# Antibody Fv variants against PTS galactitol transporter subunit IIB

The surface covered by this antibody Fv was a patch of helices and adjoining loops on subunit IIB of a PTS galactitol transporter from Bacillaceae. All structures and binding outcomes described here were computed, and none was measured.

Target sequence: MKKGLIVCGTGVATSTVVLGKVKEYLSKENLISQVELHQANISDAHSRSDDYAFIVSTTIVPDDWKENVIDGVPLLTGIGTDEVYLKIKDKLM

Starting Fv: VH: QITLKESGPTLVKPTQTLTLTCSFSGFSLTEFGLGVGWIRQPPGKALEWLALILWNDHKAHTTSLKTRLTISKDTSKNQVVLTMTNMDPVDTATYYCARTTVDIFSLSYALDIWGQGTTVTVSS VL: ELVLTQPPSVSAAPGQKVTISCSGSSSNIGANAVSWYQQLPGTAPKLLIYDNSKRASGIPDRFSGSKSGTSATLGITGLQTGDEADYYCGTYDHSLKAFVFGGGTELTVL

Predicted complex (target, then binder):
Amino acid sequence: MKKGLIVCGTGVATSTVVLGKVKEYLSKENLISQVELHQANISDAHSRSDDYAFIVSTTIVPDDWKENVIDGVPLLTGIGTDEVYLKIKDKLM
Amino acid sequence: QITLKESGPTLVKPTQTLTLTCSFSGFSLTEFGLGVGWIRQPPGKALEWLALILWNDHKAHTTSLKTRLTISKDTSKNQVVLTMTNMDPVDTATYYCARTTVDIFSLSYALDIWGQGTTVTVSS
Amino acid sequence: ELVLTQPPSVSAAPGQKVTISCSGSSSNIGANAVSWYQQLPGTAPKLLIYDNSKRASGIPDRFSGSKSGTSATLGITGLQTGDEADYYCGTYDHSLKAFVFGGGTELTVL
Repeated sequence: MKKGLIVCGTGVATSTVVLGKVKEYLSKENLISQVELHQANISDAHSRSDDYAFIVSTTIVPDDWKENVIDGVPLLTGIGTDEVYLKIKDKLM
Repeated sequence: QITLKESGPTLVKPTQTLTLTCSFSGFSLTEFGLGVGWIRQPPGKALEWLALILWNDHKAHTTSLKTRLTISKDTSKNQVVLTMTNMDPVDTATYYCARTTVDIFSLSYALDIWGQGTTVTVSS
Repeated sequence: ELVLTQPPSVSAAPGQKVTISCSGSSSNIGANAVSWYQQLPGTAPKLLIYDNSKRASGIPDRFSGSKSGTSATLGITGLQTGDEADYYCGTYDHSLKAFVFGGGTELTVL
């Protein structure tokens, strides 16, 4: 069972929307049973980043973390969503 | 005062590449939720949305023209550039740039401030 | 096929009310907020309504918008001859991954 993390910044509302979108995508692709999805703020998540197969963030992350984090803002705007989903899928394979 | 202005050639030949620049003032493309889009209108016809670039550099393009369109921004110059390859006489239109606002909570997309437009004729 | 369908034209007398419909689908109006644009003859379009029902700055309250299901409606009361224009609805379509406009409605004030 792999773990996925959705990181919240200034408000939990945006990360909750992103979490719902990721769940919907993984269910559609028949991948939801292979992953446990978690939600945390950036300070808590940064200390545990190695525990996750993928991390999706709706906020700015520290530079040392940037290359391991998927930008989740496209799931809020609806623009650029395919790139986000492809990156998530790649992390589960 | 928020303004946008289109610039570029007014006459191009078939097969040439069109490059249009949108120069804007009164806002920055570093601000969350803002973008600049391009729209065209052939003479006497409806508006056709073409492409958008957002503050976070994500882009969208109308599907029918996606392989012909490139959109980019230079935030330090307050400019957005649209490039359209392989121009054809049917691409003759007035081209507008417009500021786009995205409200992520209401899923509202609005083109709230428009440029005056520039007319591009594609003819041999 | 048009993604968003509007009547090609509508007309009414000065002082009267008119409505302009915009029909879409679950991938556009059903999922996303609608905006409305006015294009006066020979000019660039301008935003009238965003977020289904909110008026843009400077737009009088005789312009109104609403959405129900996969359809949206622009209402104009107290018609004036200066309201003669083309009117467009617009929204994002997540199946096409693009913003789309309706075909436009020509308003004539008789």

Binder residues carry H: for the heavy chain or L: for the light chain, and target residues have no prefix. Numbering is sequential along each chain. Each trial was made on the parent, meaning the best design at that point, and compared with it.

## The heavy-chain loops CDR-H3 and CDR-H2

Trial 1 made H:I104E in CDR-H3. The starting Fv could not be placed reliably on the target, so the isoleucine's partners were unknown. The predicted effect was reduced binding relative to the parent. The variant had no dependable pose either, leaving only the inference that a charge suited this position less than a hydrocarbon side chain did.

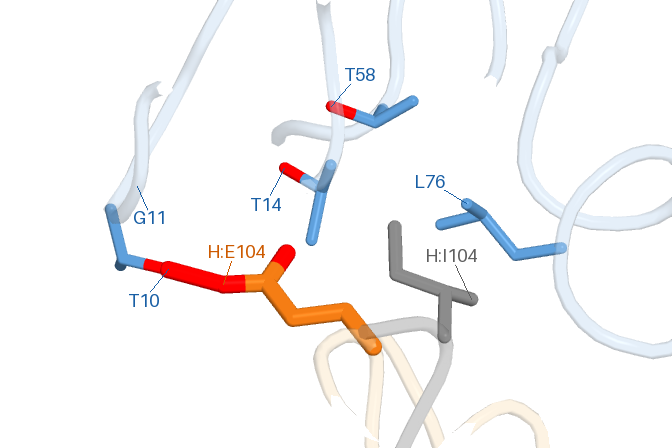
H:I104E near T10, T14 and L76, with the parent overlaid on the variant's pose, the old side chain in gray, the new one in orange and target residues in blue. These views use one predicted model apiece and draw its polar contacts as dashes; a bond that most other predictions lack is treated as absent in the text.

Trial 2 replaced the same isoleucine with a neutral amide, H:I104Q. Against the parent, it likely lost on predicted binding. Its placement also remained uncertain. Because glutamine resembles glutamate in shape but has no charge, the loss of hydrophobic character was a more plausible common cause than charge alone.

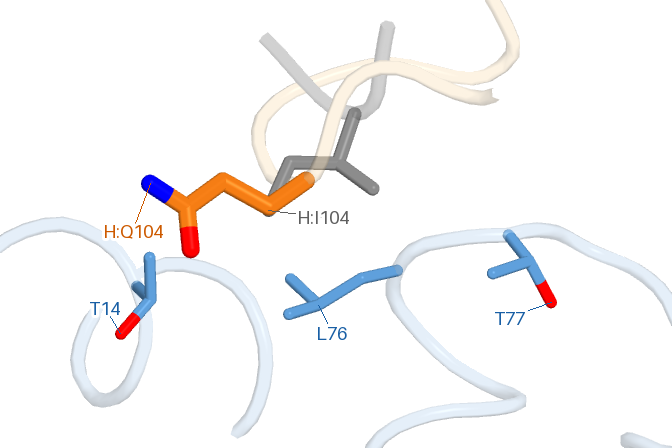
H:I104Q with target residues T14, L76 and T77.

Trial 3 evaluated H:Y109L, at a CDR-H3 tyrosine whose contacts were likewise undefined. The mutation hurt modelled binding. Leucine lacks both the ring and the hydroxyl, but there was no reliable complex to show which mattered.

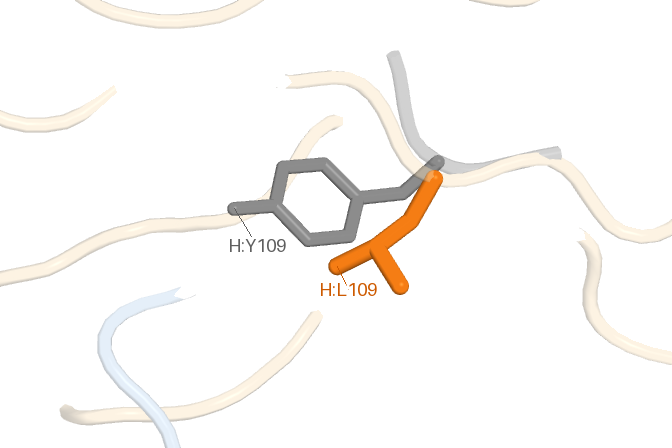
H:Y109L with the parent overlaid on the variant's pose and no target residue near enough to draw.

Trial 4 made H:K59W, exchanging a CDR-H2 lysine with no assignable partners for a large aromatic residue. In a word, the prediction was better. The Fv now had a defined pose, in which H:W59 only grazed I79. So faint a contact did not explain the gain, and the tryptophan may have acted by supporting the surrounding loop. H:K59W was carried forward.

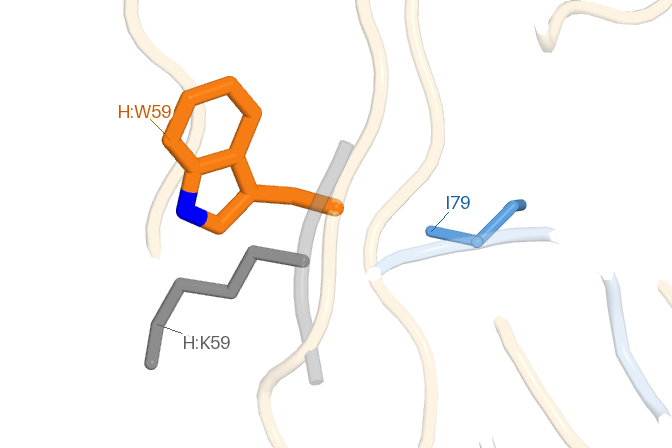
H:K59W with target residue I79.

## Around the target's G78–I79 loop

Trial 5 made L:Y92E in CDR-L3, where the tyrosine lay against G78 and I79 and hydrogen-bonded to the G78 backbone. Predicted target engagement was greatly reduced relative to the parent. The variant could no longer be placed with confidence. Glycine leaves its backbone exposed, and together with isoleucine it offers a surface that probably suited a flat ring much more than a carboxylate.

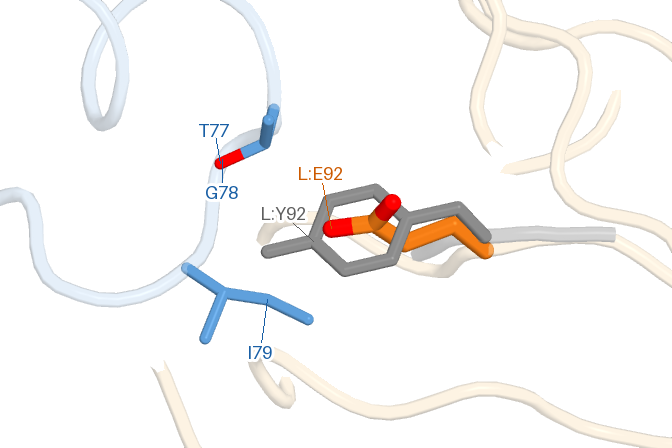
L:Y92E near T77, G78 and I79, with the variant overlaid on the parent's pose.

Trial 6, H:A60G, removed a CDR-H2 methyl group that rested on I79. Against the parent, it was expected to lose on binding. No settled pose emerged. Glycine takes away that small hydrophobic contact and also makes the backbone more flexible, and either could have contributed.

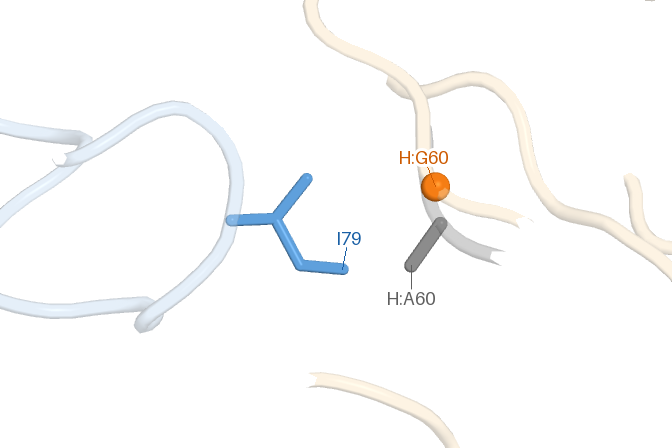
H:A60G with target residue I79.

Trial 7 evaluated L:N32Y, at a CDR-L1 asparagine that made no consistent contact with the target. The mutation helped computed binding. The tyrosine brushed T77 and G78, while H:W55 and H:L107 both lost their packing against T77. The longer side chain may have extended the light chain's reach, although this exchange of contacts did not clearly account for the gain. L:N32Y joined H:K59W in the parent.

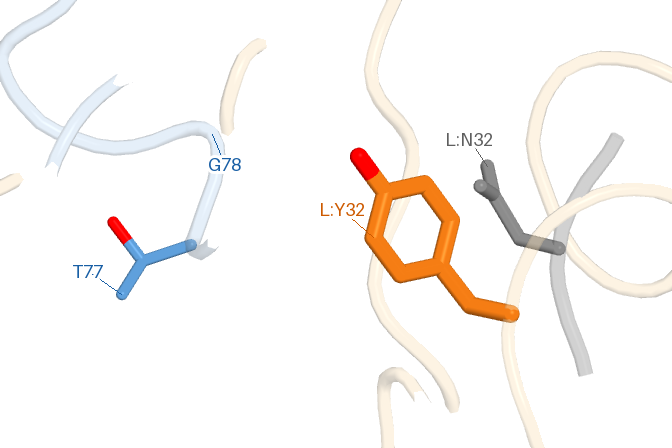
L:N32Y with target residues T77 and G78.

## From the P74–T77 helical turn to D82 and E83

Trial 8 made H:I104D, in a parent whose isoleucine packed against L76. The predicted result, in short, was far worse. The variant lacked a reliable pose. Aspartate is costly to strip of water and a poor partner for leucine. Together with the glutamate and glutamine variants, it suggested that this position needed a nonpolar side chain.

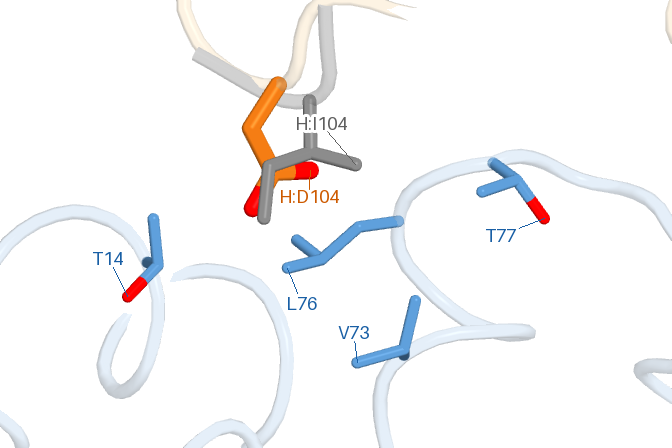
H:I104D near T14, V73, L76 and T77, with the variant overlaid on the parent's pose.

Trial 9 made H:H58N in CDR-H2, where the histidine spanned P74, I79, G80 and E83. The effect was a large reduction in modelled engagement. Asparagine kept only the contact with I79. An amide can mimic some of histidine's hydrogen bonding, but the broader ring appeared necessary to bridge the target loop and its flanking helices.

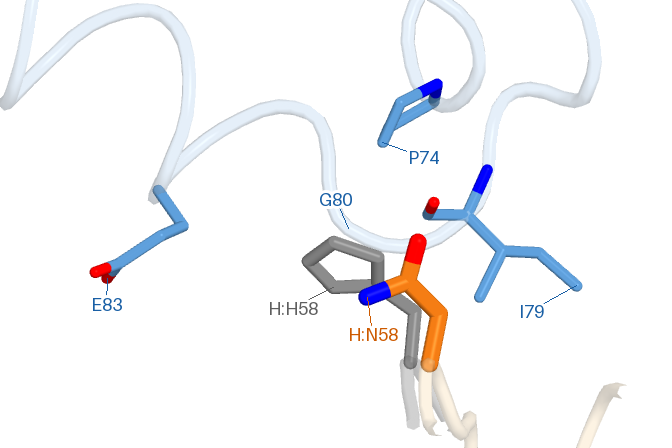
H:H58N with target residues P74, I79, G80 and E83.

Trial 10, L:K97Y, replaced the CDR-L3 lysine that formed a salt bridge with D82. Against the parent, it lost heavily on predicted binding. The tyrosine made only glancing contact with G78 and T81. It could not supply a positive charge, and its bulk apparently did little to make up for the missing ion pair.

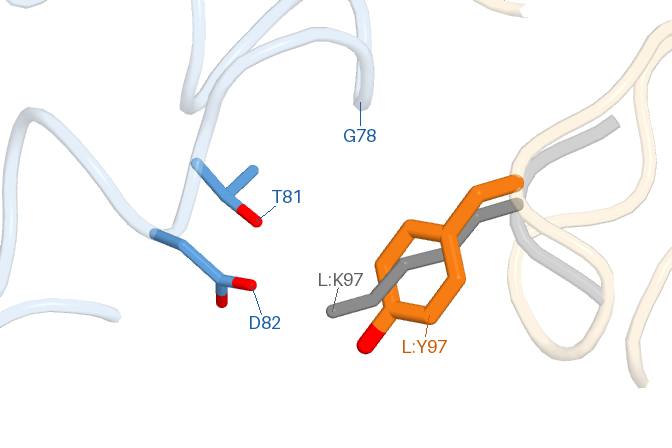
L:K97Y with target residues G78, T81 and D82.

Trial 11 evaluated H:Y109S, at a tyrosine that hydrogen-bonded to the T77 backbone and leaned on I79. It badly hurt computed binding. The resulting placement was uncertain. Serine retains a hydroxyl but was probably too short to reach the same backbone or cover I79. Since leucine had also lost here, on the starting Fv, neither a hydroxyl nor hydrophobicity alone seemed sufficient.

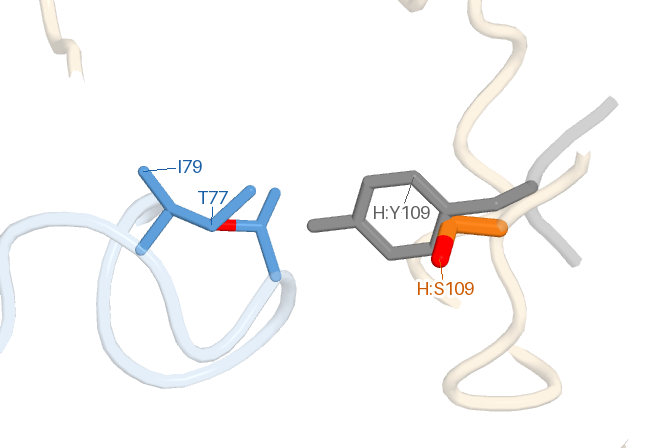
H:Y109S with target residues T77 and I79.

## CDR-H2 along V73, P74 and I79

Trial 12 made H:W55Y, replacing a tryptophan that sat against V73. Summed up briefly, the prediction was much worse. No trustworthy pose was obtained, so the reason was tentative. Tyrosine is smaller and more polar, and it may have failed to fill the space that the indole occupied beside the valine.

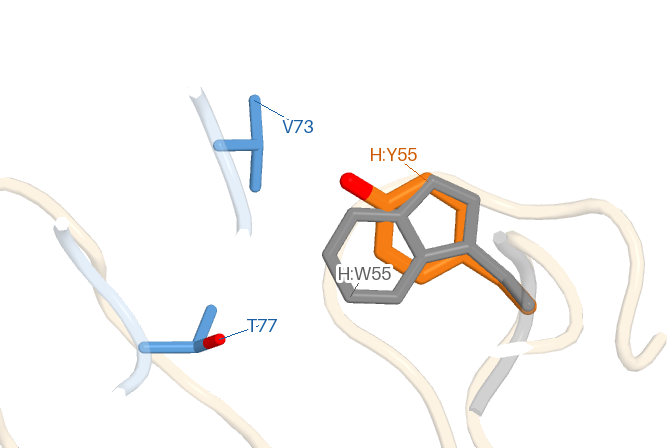
H:W55Y with target residues V73 and T77.

Trial 13, H:W59Q, changed the tryptophan introduced in trial 4, which was only just in contact with I79. Predicted engagement fell relative to the parent. Glutamine also skimmed I79, so the contacts did not explain the difference. Tryptophan's advantage over both lysine and glutamine was consistent with an indirect, structural role for its bulky ring.

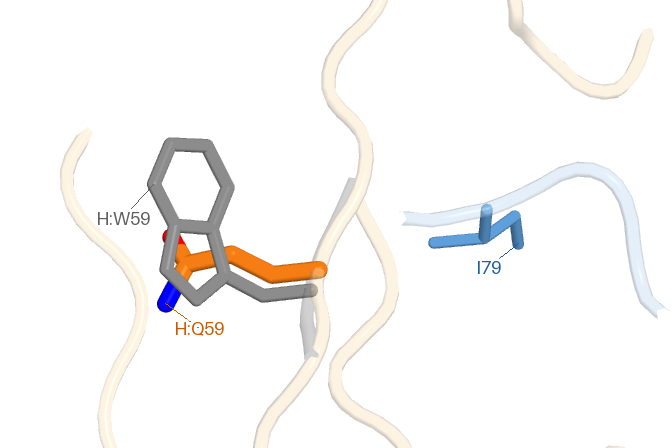
H:W59Q with target residue I79.

Trial 14 made H:N56M, at an asparagine lying at the edge of contact with V73 and P74. Against the parent, it was predicted to lose by a wide margin. The variant had no well-defined pose. The asparagine's faint contacts offered little explanation, but this residue type often stabilizes tight turns, and methionine may have disturbed the loop or crowded the target.

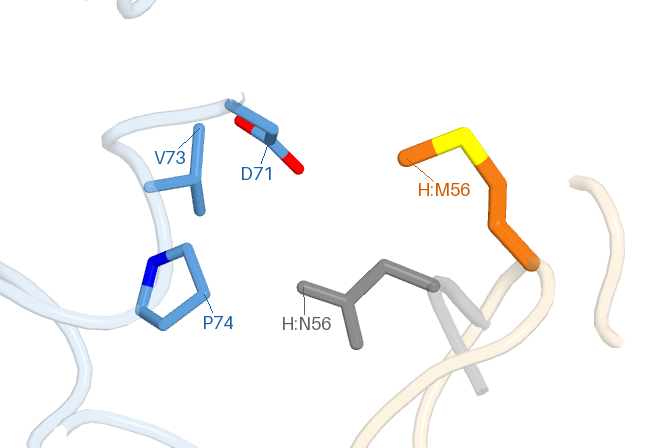
H:N56M near D71, V73 and P74, with the variant overlaid on the parent's pose.

Trial 15 evaluated H:A60T, at the alanine resting on I79. It neither clearly helped nor hurt modelled binding, and the parent kept alanine. Threonine packed against the same residue. Read alongside the glycine variant, this suggested that a small side chain was useful here and that a little extra bulk was tolerated without benefit.

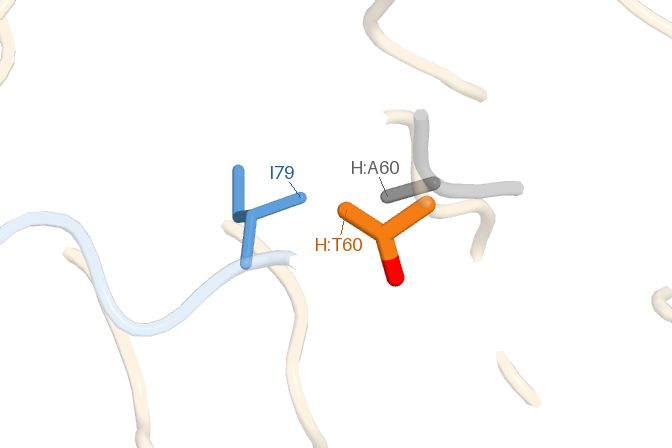
H:A60T with target residue I79.

## CDR-L3 and CDR-H1

Trial 16 made L:Y92F, removing the hydroxyl from the tyrosine that covered G78 and I79 and hydrogen-bonded to the G78 backbone. The predicted result, in short, was far better. Phenylalanine kept the packing without the hydrogen bond. Meanwhile, L:Y32 gained hydrogen bonds to the backbone of L76 and T77 and packed against T77.

Removing the hydroxyl may have let the light chain settle into a position where L:Y32 could engage fully. Along with the glutamate result, this pointed to the ring as the useful part of L:Y92. L:Y92F was carried forward.

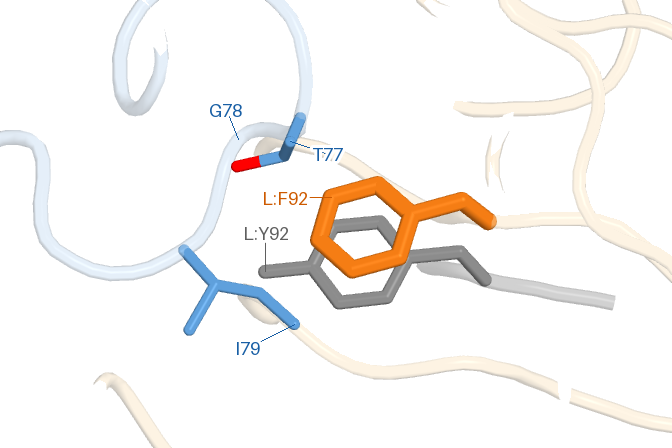
L:Y92F with target residues T77, G78 and I79.

Trial 17, H:F32Y, added a hydroxyl to the CDR-H1 phenylalanine that packed against V73. Predicted engagement was comparable to that of the parent, which stayed unchanged. The tyrosine touched V73 only lightly, suggesting that close packing at this position was not critical.

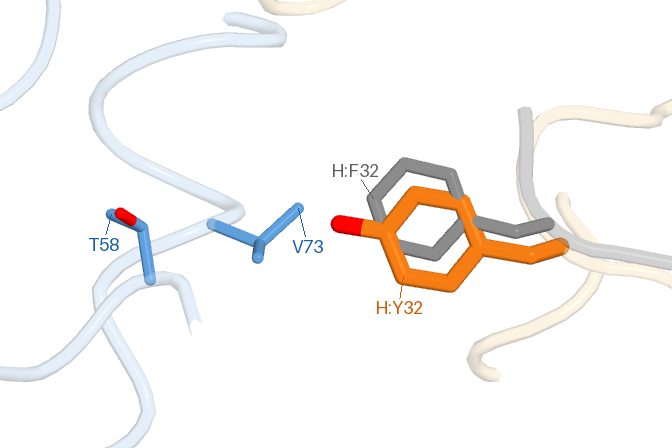
H:F32Y with target residues T58 and V73.

## The whole interface

The best design in the series was H:K59W + L:N32Y + L:Y92F. It ranked far above the start in predicted binding, and its interface was modelled with confidence.

Final Fv: VH: QITLKESGPTLVKPTQTLTLTCSFSGFSLTEFGLGVGWIRQPPGKALEWLALILWNDHWAHTTSLKTRLTISKDTSKNQVVLTMTNMDPVDTATYYCARTTVDIFSLSYALDIWGQGTTVTVSS VL: ELVLTQPPSVSAAPGQKVTISCSGSSSNIGAYAVSWYQQLPGTAPKLLIYDNSKRASGIPDRFSGSKSGTSATLGITGLQTGDEADYYCGTFDHSLKAFVFGGGTELTVL

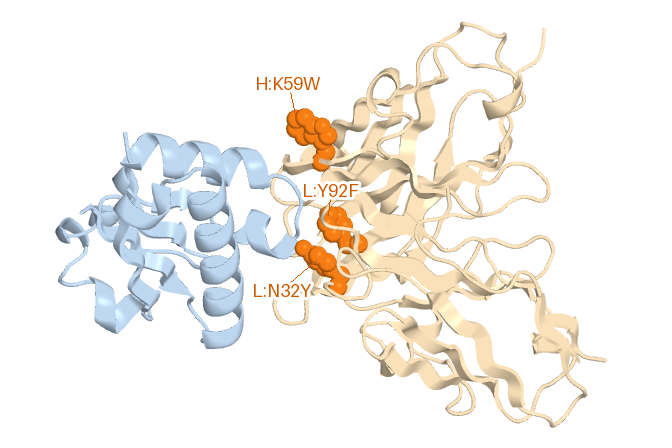
The whole final complex, with the target in pale blue, the binder in pale orange and the side chains that differ from the start as orange spheres.

The predictions favored a largely hydrophobic and aromatic cover over the target stretch from V73 to G80. On the heavy chain, that meant a nonpolar H:I104 against L76, the large ring of H:W55 against V73, and H:H58 across P74, I79 and G80. Alanine or threonine served at H:60, as did phenylalanine or tyrosine at H:32. Further packing came from H:L54 on T77 and I79, H:V102 on T77, H:F105 on T14 and H:L107 on L76, although none of these positions was varied.

On the light chain, the models preferred a ring without a hydroxyl at L:92, over G78 and I79, and a positive L:K97 opposite D82. Tyrosines at L:32 and H:109 supplied the hydrogen bonds to the target backbone around L76 and T77. H:W59 and H:N56 were also favored, despite having little direct contact.

The changes to avoid, by these predictions, were polar or acidic residues at H:104, an acid at L:92, glycine at H:60 and loss of the charge facing D82. Smaller replacements for the rings at H:55, H:58, H:59 and H:109 were also disfavored, as was methionine at H:56.